The target is rhodanese-related sulfurtransferase from *Ferrimonas*.

Target sequence: MKTRVFLMLASVVLPTMVNATEAPRTPSKAELLAQLEAKYATKPEKISLREAHGIWQQGDALFFDVNTPELWEDGRVPGAVFFNVADWQALLPEDKEQLMVFYCANRMCLASDYAAEAVWEMGYTNIKLMPDGIYNWRRDGYPYENDEKLASKQNQ

Starting binder sequence: QEEDEDIKFIEKQMKDVEKKLKKMEKMKKKGKYFGDLYDMGKKSLERQYQRLKILYIIMKKKN

In silico complex, binder last:
Amino acid sequence: MKTRVFLMLASVVLPTMVNATEAPRTPSKAELLAQLEAKYATKPEKISLREAHGIWQQGDALFFDVNTPELWEDGRVPGAVFFNVADWQALLPEDKEQLMVFYCANRMCLASDYAAEAVWEMGYTNIKLMPDGIYNWRRDGYPYENDEKLASKQNQ
Amino acid sequence: QEEDEDIKFIEKQMKDVEKKLKKMEKMKKKGKYFGDLYDMGKKSLERQYQRLKILYIIMKKKN
């Protein structure tokens, strides 16, 4: 009846994991296809500004700004992380299911697409793209921060 | 029959990657690329294509 019960879990995996053989057996064609389909189900998803703003308000996502330093300094999503750095891999969370939103300037900018693609290839499974970018975020009146505001606070 | 659908799925992904690579090349020729991020994206797509190609070959073989 409910034979699949629980994979018992894990019982198959966990009890033998300590002593398991190191190499898994060669996958079948069906297993390879299932792995590919599962992988491609996690492709980065494009979202609207409204969706991105809702995500930002919840505070559970990492926003990655893939703009030039000049544009970053002028205005960014509050709390965003500057991603356009040589050691960008160090910025990634350990949790591969962490919600991440990548953006750059506007729909003509592909830098965030490139970043999201590379991060997805590394095994991250919860990636969104905000293709309208910071220009349209600001035009629609959503909150932003910049270095001028931060510098003014430090001089006080 | 099922294998035909599986092969079509792989072919679709390969075509999608080819389209992305063509777009990247056009942007590079127009001088609209982003240095290290361009290289990062291109390498990722090329690896994807190689994996898809290997799987395509595997799926076309008879057991």
């Amino acid at each position: 009846m409910k034979t699949r019960v629980f994979l018992m879990l894990a019982s198959v995996v966990l009890p033998t994991m300590v002593n398991a053989t190191e190499a898994p057996r060669t996958p079948s064609k069906a297993e390879l296809l299932a792995q590919l389909e599962a992988k491609y189900a996690t492709k980065p998803e494009k979202i609207s500004l409204r969706e991105a703003h809702g995500i930002w308000q919840q505070g559970d996502a990492l926003f990655f700004d893939v703009n030039t330093p000049e544009l970053w300094e002028d205005g960014r999503v509050p709390g965003a992380v500057f991603f356009n750095v040589a050691d960008w891999q160090a910025l990634l969370p350990e949790d591969k299911e962490q919600l991440m939103v990548f953006y750059c300037a506007n729909r003509m900018c592909l830098a965030s697409d490139y970043a999201a693609e590379a991060v997805w290839e590394m095994g991250y499974t919860n990636i969104k793209l905000m293709p309208d970018g910071i220009y349209n975020w600001r035009r629609d009146g959503y909150p932003y921060e910049n270095d001028e505001k931060l510098a003014s606070k430090q001089n006080q | 029959q099922e294998e035909d659908e599986d092969i079509k799925f792989i072919e679709k992904q390969m075509k999608d990657v080819e389209k992305k690579l063509k777009k990247m090349e056009k942007m590079k020729k127009k001088g609209k690329y982003f240095g290290d991020l361009y290289d990062m994206g291109k390498k990722s797509l090329e690896r994807q294509y190689q994996r898809l190609k290997i799987l395509y070959i595997i799926m076309k073989k008879k057991n």

Every structure here, and every judgment that a mutation helps or hurts binding, comes from a computer model's confidence in the predicted interface, not from an experiment.

### Design 1: L37I

Residue 37 of the binder lies near the start of its second helix, just after the loop that joins the two helices. In the starting design, Leu37 rests against the target's Val66. The mutation L37I swaps one greasy side chain for another of the same size but with a different branching pattern.

The mutated design is a better predicted binder and becomes the working design. Ile37 keeps Val66 and also reaches the target's Ala111 and Tyr114. Nearby, the binder's Arg47 forms a salt bridge with the target's Glu121, and Ser44 hydrogen-bonds to the same residue. A likely reason is that the branched side chain fills this nonpolar pocket more fully.

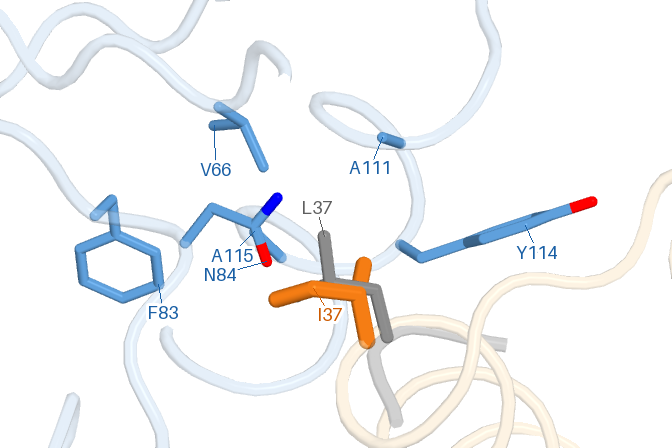
Close-up of L37I, with the old side chain in gray, the new one in orange and the target's Val66, Phe83, Asn84, Ala111, Tyr114 and Ala115 in blue. The close-ups each come from a single predicted structure, whose polar contacts are dashed; the text follows the consensus of the predictions, so the two can differ.

### Design 2: Y33G

Tyr33 sits in the loop between the binder's helices and has no lasting contact with the target. Y33G removes its whole side chain, leaving a small and flexible glycine.

Predicted affinity is essentially unchanged, so Tyr33 stays in the working design. Gly33 makes no steady contact either. The simplest reading is that a side chain which does not engage the target costs little to remove.

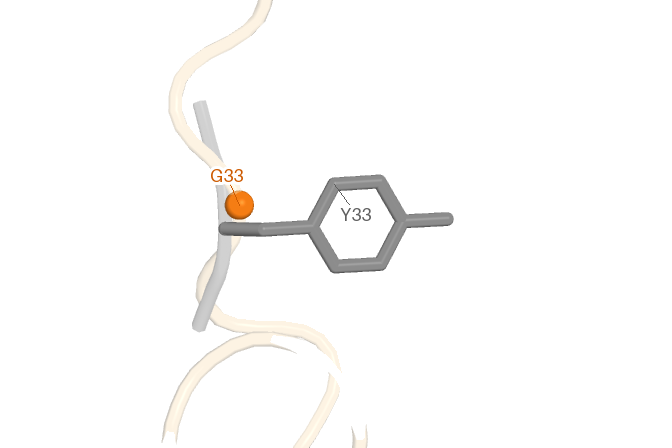
Close-up of Y33G, where no target residue is close enough to be drawn.

### Design 3: M24R

Met24 is in the later part of the binder's first helix, where it lies against the target's Tyr114. M24R replaces this flexible, uncharged side chain with a long, positively charged one.

The mutation is expected to reduce affinity sharply, and it is dropped. Arg24 still touches Tyr114, and the binder's Phe34 even picks up the target's Pro69 and Asn84, but Ile37 loses its contact with Tyr114. Burying a positive charge where a greasy side chain used to sit probably carries a cost that the surviving contact does not repay.

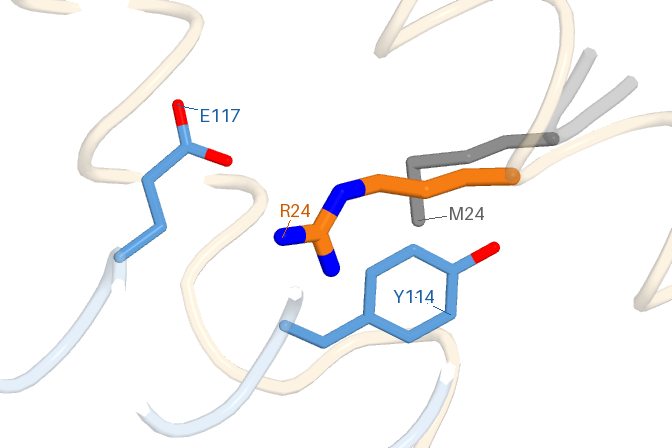
Close-up of M24R beside the target's Tyr114 and Glu117.

### Design 4: D6F

Asp6 is near the beginning of the binder's first helix. It touches the target's Leu33, but its negative charge also sits close to that of the target's Glu37. D6F replaces the acid with a large aromatic ring.

The design comes out level with the working design, which keeps Asp6. Phe6 contacts both Leu33 and Glu37. Removing the like charges and adding a greasy surface might look favorable, yet no gain is predicted, and the contacts give no clear reason why.

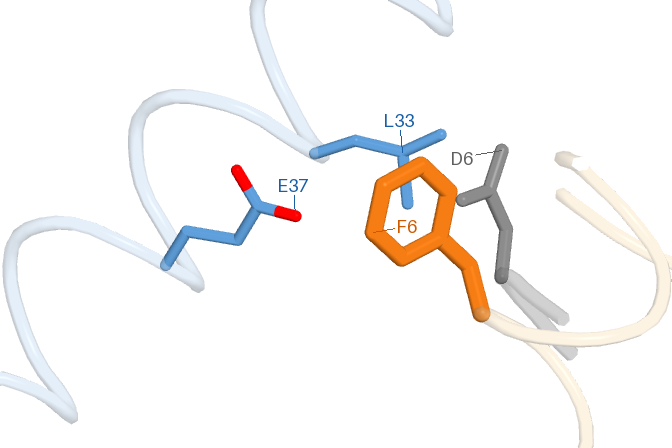
Close-up of D6F beside the target's Leu33 and Glu37.

### Design 5: D6I, I58T

Two mutations arrive together. D6I puts a branched, greasy side chain where Asp6 touches the target's Leu33 and faces the like charge of Glu37. I58T acts near the end of the binder's second helix, where Ile58 rests on the target's Leu32, and makes that position smaller and more polar.

The pair makes a better predicted binder, and both mutations are carried forward. Ile6 now touches the target's Leu32, Leu33 and Leu36, while Thr58 has no steady contact. The binder's Phe9 gains the target's Tyr40, and Glu3 gains Lys29, although Leu52, Leu55 and Met59 each give up a contact. Ile6 matching a leucine-rich patch is a plausible source of the gain, but the two mutations are not separated here.

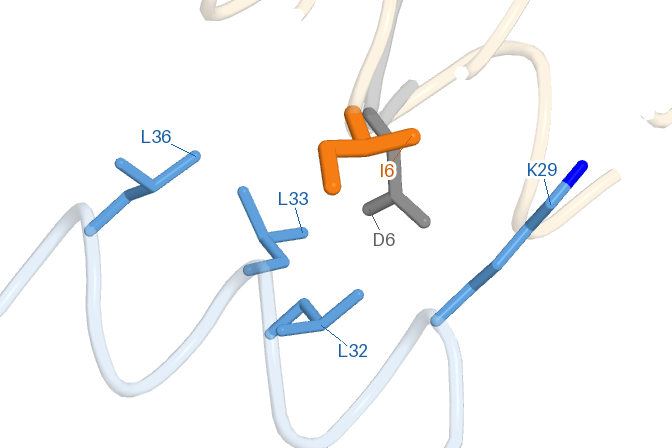
Close-up of D6I, with the old binder laid onto the new pose, beside the target's Lys29, Leu32, Leu33 and Leu36.

### Design 6: R51N

Arg51 lies midway along the binder's second helix and forms a salt bridge with the target's Glu121. R51N exchanges it for a shorter, neutral side chain.

No real change in affinity is expected, and the working design keeps Arg51. Asn51 has no steady contact with the target, so the salt bridge is lost without a visible penalty. One possible reason is that the binder's Arg47 also pairs with Glu121 and still supplies a positive charge there.

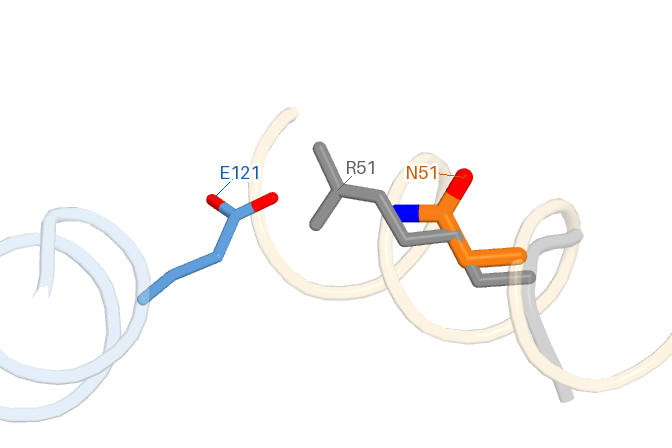
Close-up of R51N beside the target's Glu121.

### Design 7: D36N

Asp36 opens the binder's second helix and makes no steady contact with the target. D36N keeps nearly the same shape but removes the negative charge.

This single mutation is expected to enhance affinity, and it joins the working design. Asn36 settles against the target's Ala86, and elsewhere the binder's Gln48 gains a hydrogen bond to the target's Tyr40. A neutral side chain is probably easier to place against a small nonpolar residue than a charged one.

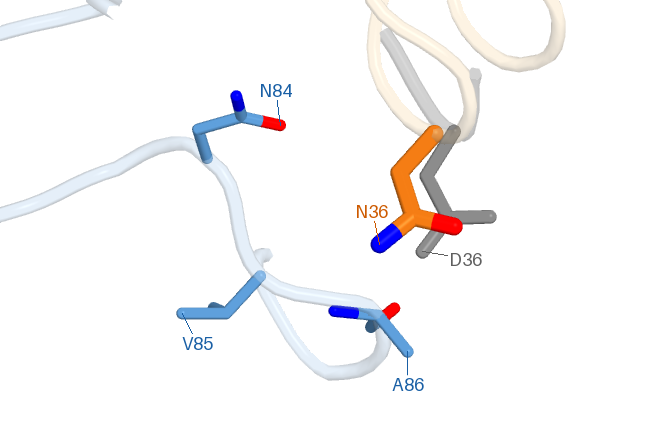
Close-up of D36N beside the target's Asn84, Val85 and Ala86.

### Design 8: E3Q, K20R, S44E, R47Y

Four mutations are made at once, two on each helix. On the first helix, Glu3 forms a salt bridge with the target's Lys29, and Lys20 forms one with the target's Glu117 while lying near the like charge of Lys43. On the second, Ser44 touches the target's Ala118 and hydrogen-bonds to Glu121, and Arg47 forms a salt bridge with Glu121. E3Q and R47Y remove charges, K20R preserves one, and S44E adds a negative one.

The result is a far poorer predicted binder, and all four mutations are discarded. The model no longer places any of the four new side chains reliably, so there are no new contacts to interpret. Charge offers a reasonable suspicion: two favorable pairings are removed, and an acid is placed close to the target's acidic Glu121. Which mutation does the most damage cannot be told.

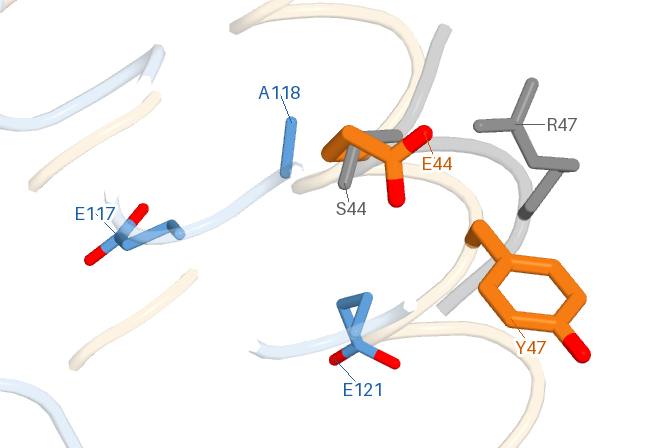
Close-up of S44E and R47Y beside the target's Glu117, Ala118 and Glu121.

### Design 9: F9I

Phe9 is on the first helix, one turn after Ile6. Its ring touches the target's Leu33, Leu36, Glu37 and Tyr40. F9I substitutes a smaller, nonaromatic side chain.

The mutated design is a poorer predicted binder, and Phe9 stays. Ile9 reaches only Leu36, and the binder's Met59 also loses its contact with Leu32. The smaller side chain probably cannot cover the surface that the aromatic ring spans.

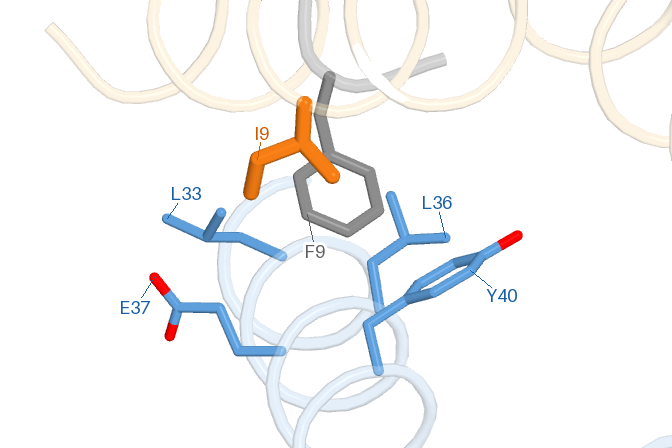
Close-up of F9I beside the target's Leu33, Leu36, Glu37 and Tyr40.

### Design 10: E2D, M24V, F34Y, I54E

This design combines four mutations. E2D shortens an acid at the start of the binder, where Glu2 only grazes the target's Ala30. M24V trims the side chain lying against the target's Tyr114. F34Y adds a hydroxyl group to the loop's aromatic ring, which touches the target's Thr68, Cys109 and Ala111. I54E puts a charge on the second helix at a position with no steady target contact.

Together they are expected to enhance affinity, and all four enter the working design. Tyr34 keeps its earlier contacts and adds a hydrogen bond to the target's Asn67. Val24 still touches Tyr114, and its backbone now hydrogen-bonds to that residue, as does the backbone of Lys20. Asp2 and Glu54 have no steady contact. The added polar group on residue 34 suits a polar neighbor, but the gain belongs to the set, not to any one mutation.

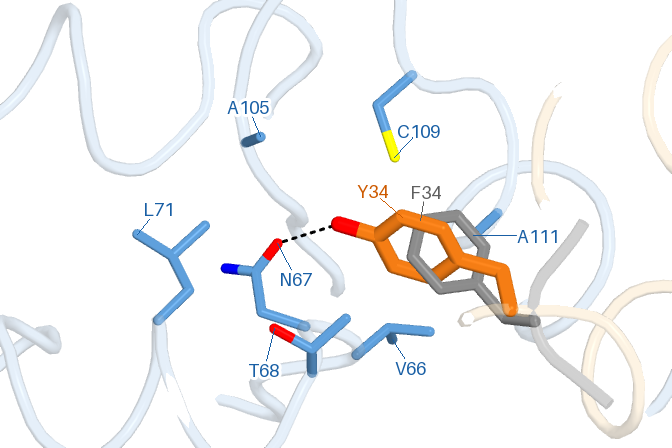
Close-up of F34Y beside the target's Val66, Asn67, Thr68, Leu71, Ala105, Cys109 and Ala111.

### Design 11: M40K

Met40 is on the second helix, one turn after Ile37. It lies among the target's Phe83, Trp88, Ala115 and Ala118. M40K keeps a long side chain but ends it with a positive charge.

The mutation is expected to reduce affinity, so Met40 is retained. Lys40 holds on to Trp88 alone, and the binder's Tyr34 loses its hydrogen bond to Asn67. A charged end is probably a poor match for a pocket made of aromatic rings and alanines.

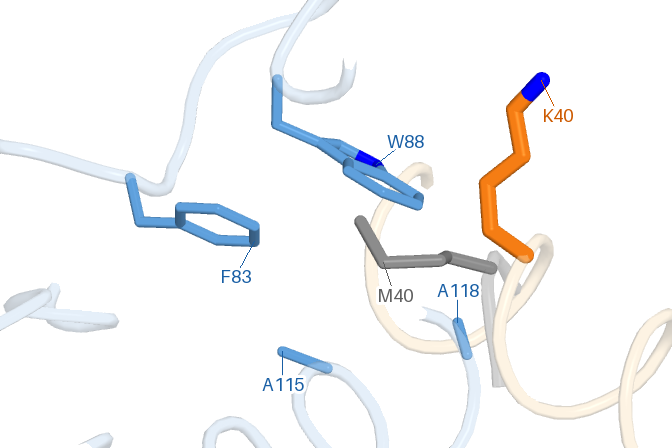
Close-up of M40K beside the target's Phe83, Trp88, Ala115 and Ala118.

### Design 12: Y33G

The mutation from Design 2 returns in a changed setting. In the current working design, Tyr33 grazes the target's Thr68 and Asn84 from the loop between the helices. Y33G again removes the side chain.

This time the mutated design is a better predicted binder, and Gly33 is carried forward. The backbone of Gly33 hydrogen-bonds to Asn84, and the binder's Ile37 gains the target's Phe83. Losing the bulky ring may let the loop sit closer to the target. That the same mutation had no clear effect before suggests its value depends on the surrounding sequence.

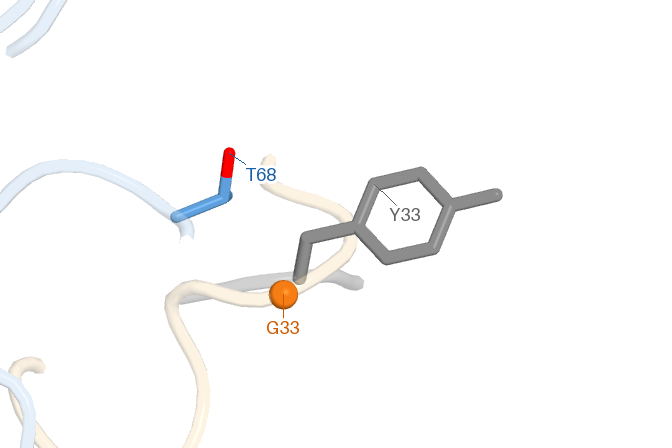
Close-up of Y33G beside the target's Thr68.

### Design 13: K23H, R51N

Two mutations are paired. Lys23, on the first helix, lies against the target's Leu110, and K23H replaces it with a shorter ring. R51N again removes the salt bridge between the binder's Arg51 and the target's Glu121.

The pair is a poorer predicted binder, and neither mutation is kept. His23 gains contact with Tyr114, including a hydrogen bond, and Asn51 only grazes Tyr40. Meanwhile, the backbone hydrogen bond from Val24 to Tyr114 disappears, as does Met27's contact with Leu110. The new histidine contacts may come at the expense of their neighbors, though the two mutations cannot be judged separately here.

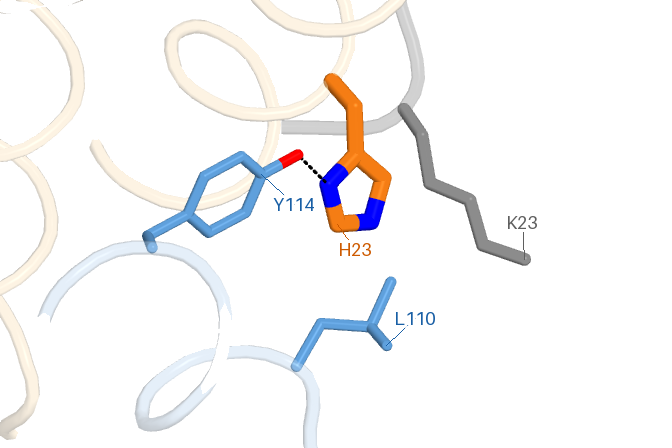
Close-up of K23H beside the target's Leu110 and Tyr114.

### Design 14: I10L

Ile10, on the first helix beside Phe9, only grazes the target's Leu36. I10L rearranges the branching of the side chain without changing its size or greasy character.

The two versions are predicted to bind about equally well, and Ile10 remains. Leu10 makes the same light contact with Leu36. Some neighboring contacts shift, with Glu5 gaining Leu33 while Ile6, Phe9 and Met59 each lose one. So mild a change at the edge of the interface probably has little to act on.

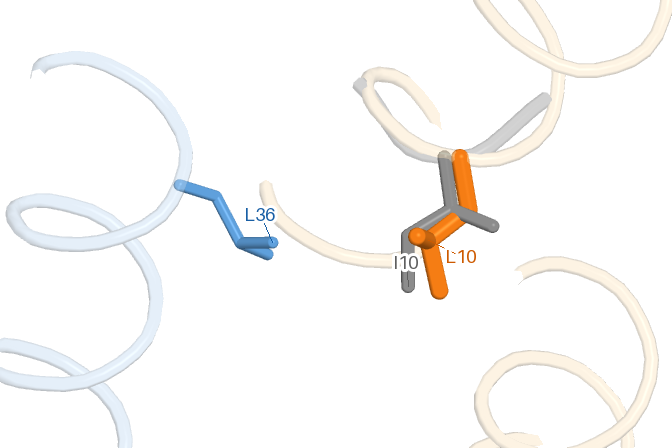
Close-up of I10L beside the target's Leu36.

### Design 15: Q13E

Gln13 is on the first helix, one turn beyond Phe9, and rests on the target's Tyr40. Q13E keeps the size and introduces a negative charge.

Predicted affinity holds steady, and the working design keeps Gln13. Glu13 lies against Tyr40 just as the glutamine does. The similar size of the two side chains probably explains why the contact survives, and the charge brings no evident benefit or harm.

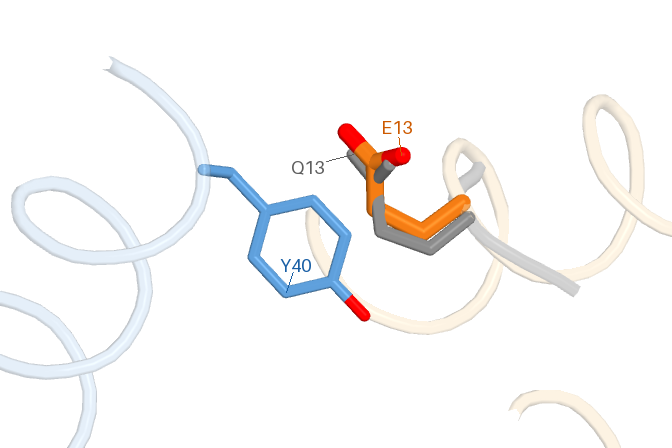
Close-up of Q13E beside the target's Tyr40.

### Design 16: K62S

Lys62 is next to last in the binder, in the tail after the second helix, and has no steady contact with the target. K62S makes the side chain short, polar and neutral.

The design is neither a better nor a poorer predicted binder, and Lys62 stays. Ser62 does gain hydrogen bonding to the target's Lys29, partly through its backbone. Why this brings no predicted gain is not clear from the contacts.

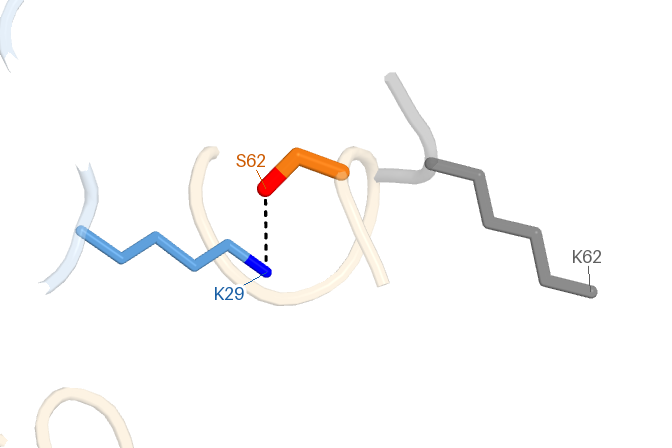
Close-up of K62S beside the target's Lys29.

### Design 17: Y34Q

Tyr34, in the loop, hydrogen-bonds to the target's Asn67 and touches Thr68, Cys109 and Ala111 as well. Y34Q removes the aromatic ring but leaves a polar side chain.

The expected affinity barely moves, and Tyr34 is retained. Gln34 keeps Thr68 and Ala111 and hydrogen-bonds to the backbone of Val66 instead of to Asn67. One polar contact probably stands in for the other, which would help offset the lost ring.

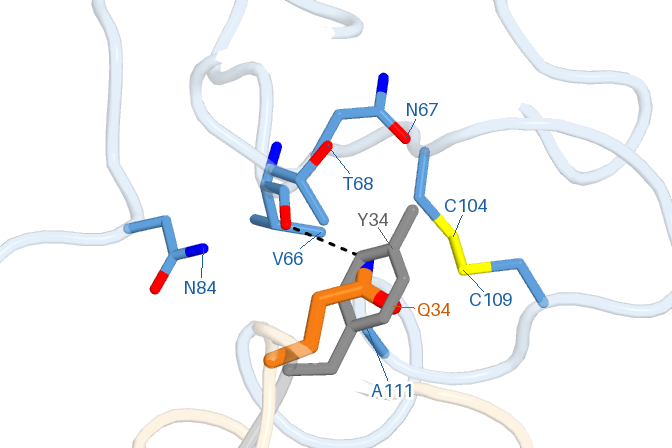
Close-up of Y34Q beside the target's Val66, Asn67, Thr68, Asn84, Cys104, Cys109 and Ala111.

### Design 18: E3K, K23H

K23H appears again, now with E3K. Glu3, at the start of the first helix, forms a salt bridge with the target's Lys29, and E3K reverses its charge. Lys23 lies against the target's Leu110.

The combination is expected to reduce affinity, and both mutations are rejected. Lys3 has no steady contact, as might be expected when a positive charge faces another. His23 again gains Tyr114, and again the backbone hydrogen bond from Val24 to Tyr114 is lost, this time along with the one from Lys20. Both mutations are therefore suspects, and neither is isolated.

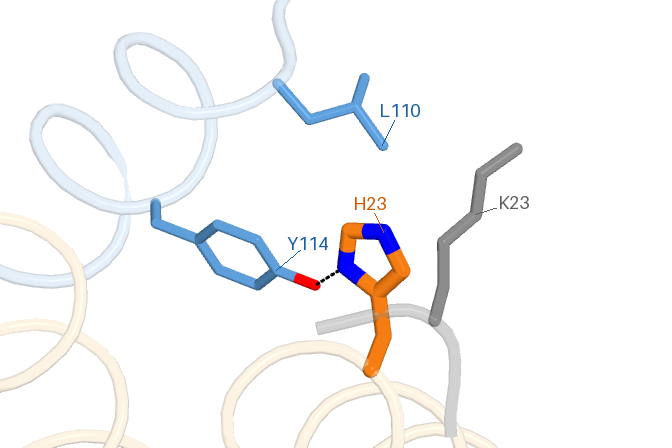
Close-up of K23H beside the target's Leu110 and Tyr114.

### Design 19: I6V, M27V, G41W, L45K

Four mutations are combined. I6V shortens the side chain that touches the target's Leu32, Leu33 and Leu36. M27V does the same near the end of the first helix, where Met27 touches Leu110. On the second helix, G41W puts a large ring where Gly41 grazes Tyr114, and L45K places a charge where Leu45 touches Tyr114 and Glu117.

This is a far poorer predicted binder, and none of the four is kept. Val6 and Val27 make only light contacts. Trp41 gains Tyr114 and Glu117, and Lys45 forms a salt bridge with Glu117, but the backbone hydrogen bonds from Lys20 and Val24 to Tyr114 are gone. The weaker greasy contacts probably matter more than the polar ones gained, though the share of each mutation is unknown.

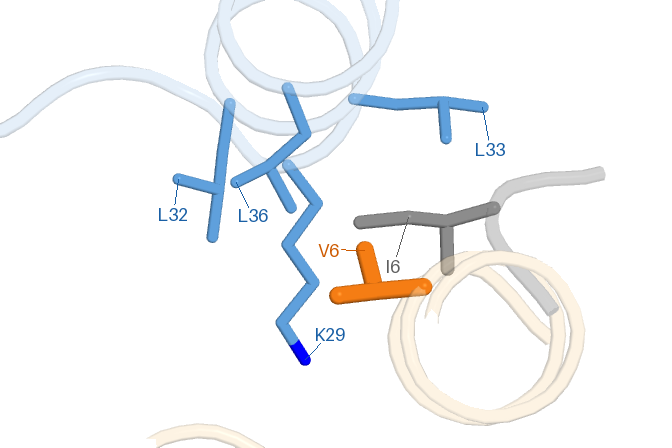
Close-up of I6V beside the target's Lys29, Leu32, Leu33 and Leu36.

### The best design and what this target wants

The best design is the working design as it stands after Design 12. It carries E2D, D6I, M24V, Y33G, F34Y, D36N, L37I, I54E and I58T, and is a far better predicted binder than the starting design. Whether it binds in reality is unknown.

Final binder sequence: QDEDEIIKFIEKQMKDVEKKLKKVEKMKKKGKGYGNIYDMGKKSLERQYQRLKELYITMKKKN

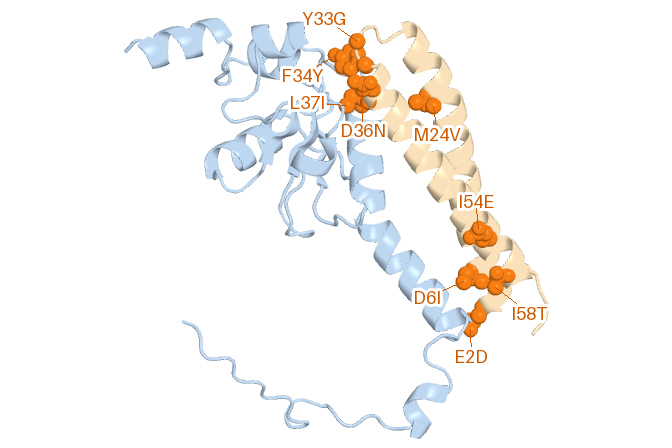
The whole final complex, with the target in pale blue, the binder in pale orange and the side chains that differ from the start shown as orange spheres.

The predictions favor a binder whose first helix offers greasy side chains to the target's Leu32, Leu33 and Leu36. Position 9 wants a large aromatic ring, since isoleucine there is predicted to be poorer. Isoleucine at position 6 looks suitable, but its support comes from a pair of mutations, and phenylalanine there brought no gain in an earlier setting.

The second helix needs nonpolar side chains at positions 37 and 40. Isoleucine is favored over leucine at 37, close to Val66, Phe83 and Ala111, and methionine over lysine at 40, beside Phe83 and Trp88. Position 24, against Tyr114, should stay uncharged: arginine is strongly disfavored, while valine is accepted within a successful set.

In the loop, glycine at 33 helps in the later setting, and position 34 accepts either tyrosine or glutamine. Asparagine at 36 is favored over aspartate.

Around the rim, Glu3 facing Lys29, and Lys20 and Arg47 facing Glu117 and Glu121, are sensible charge pairings to keep, although no mutation tests them alone. Arg51 seems dispensable by itself. Positions 10, 13 and 62 tolerate the changes tried and offer little leverage.

What to avoid, then, is charge in the greasy pockets and a smaller side chain at position 9. Histidine at 23 also deserves caution, having appeared in two poorer designs, each time with a partner. New contacts are not enough in themselves: several mutations here gain them while neighboring ones are lost, and the prediction still worsens.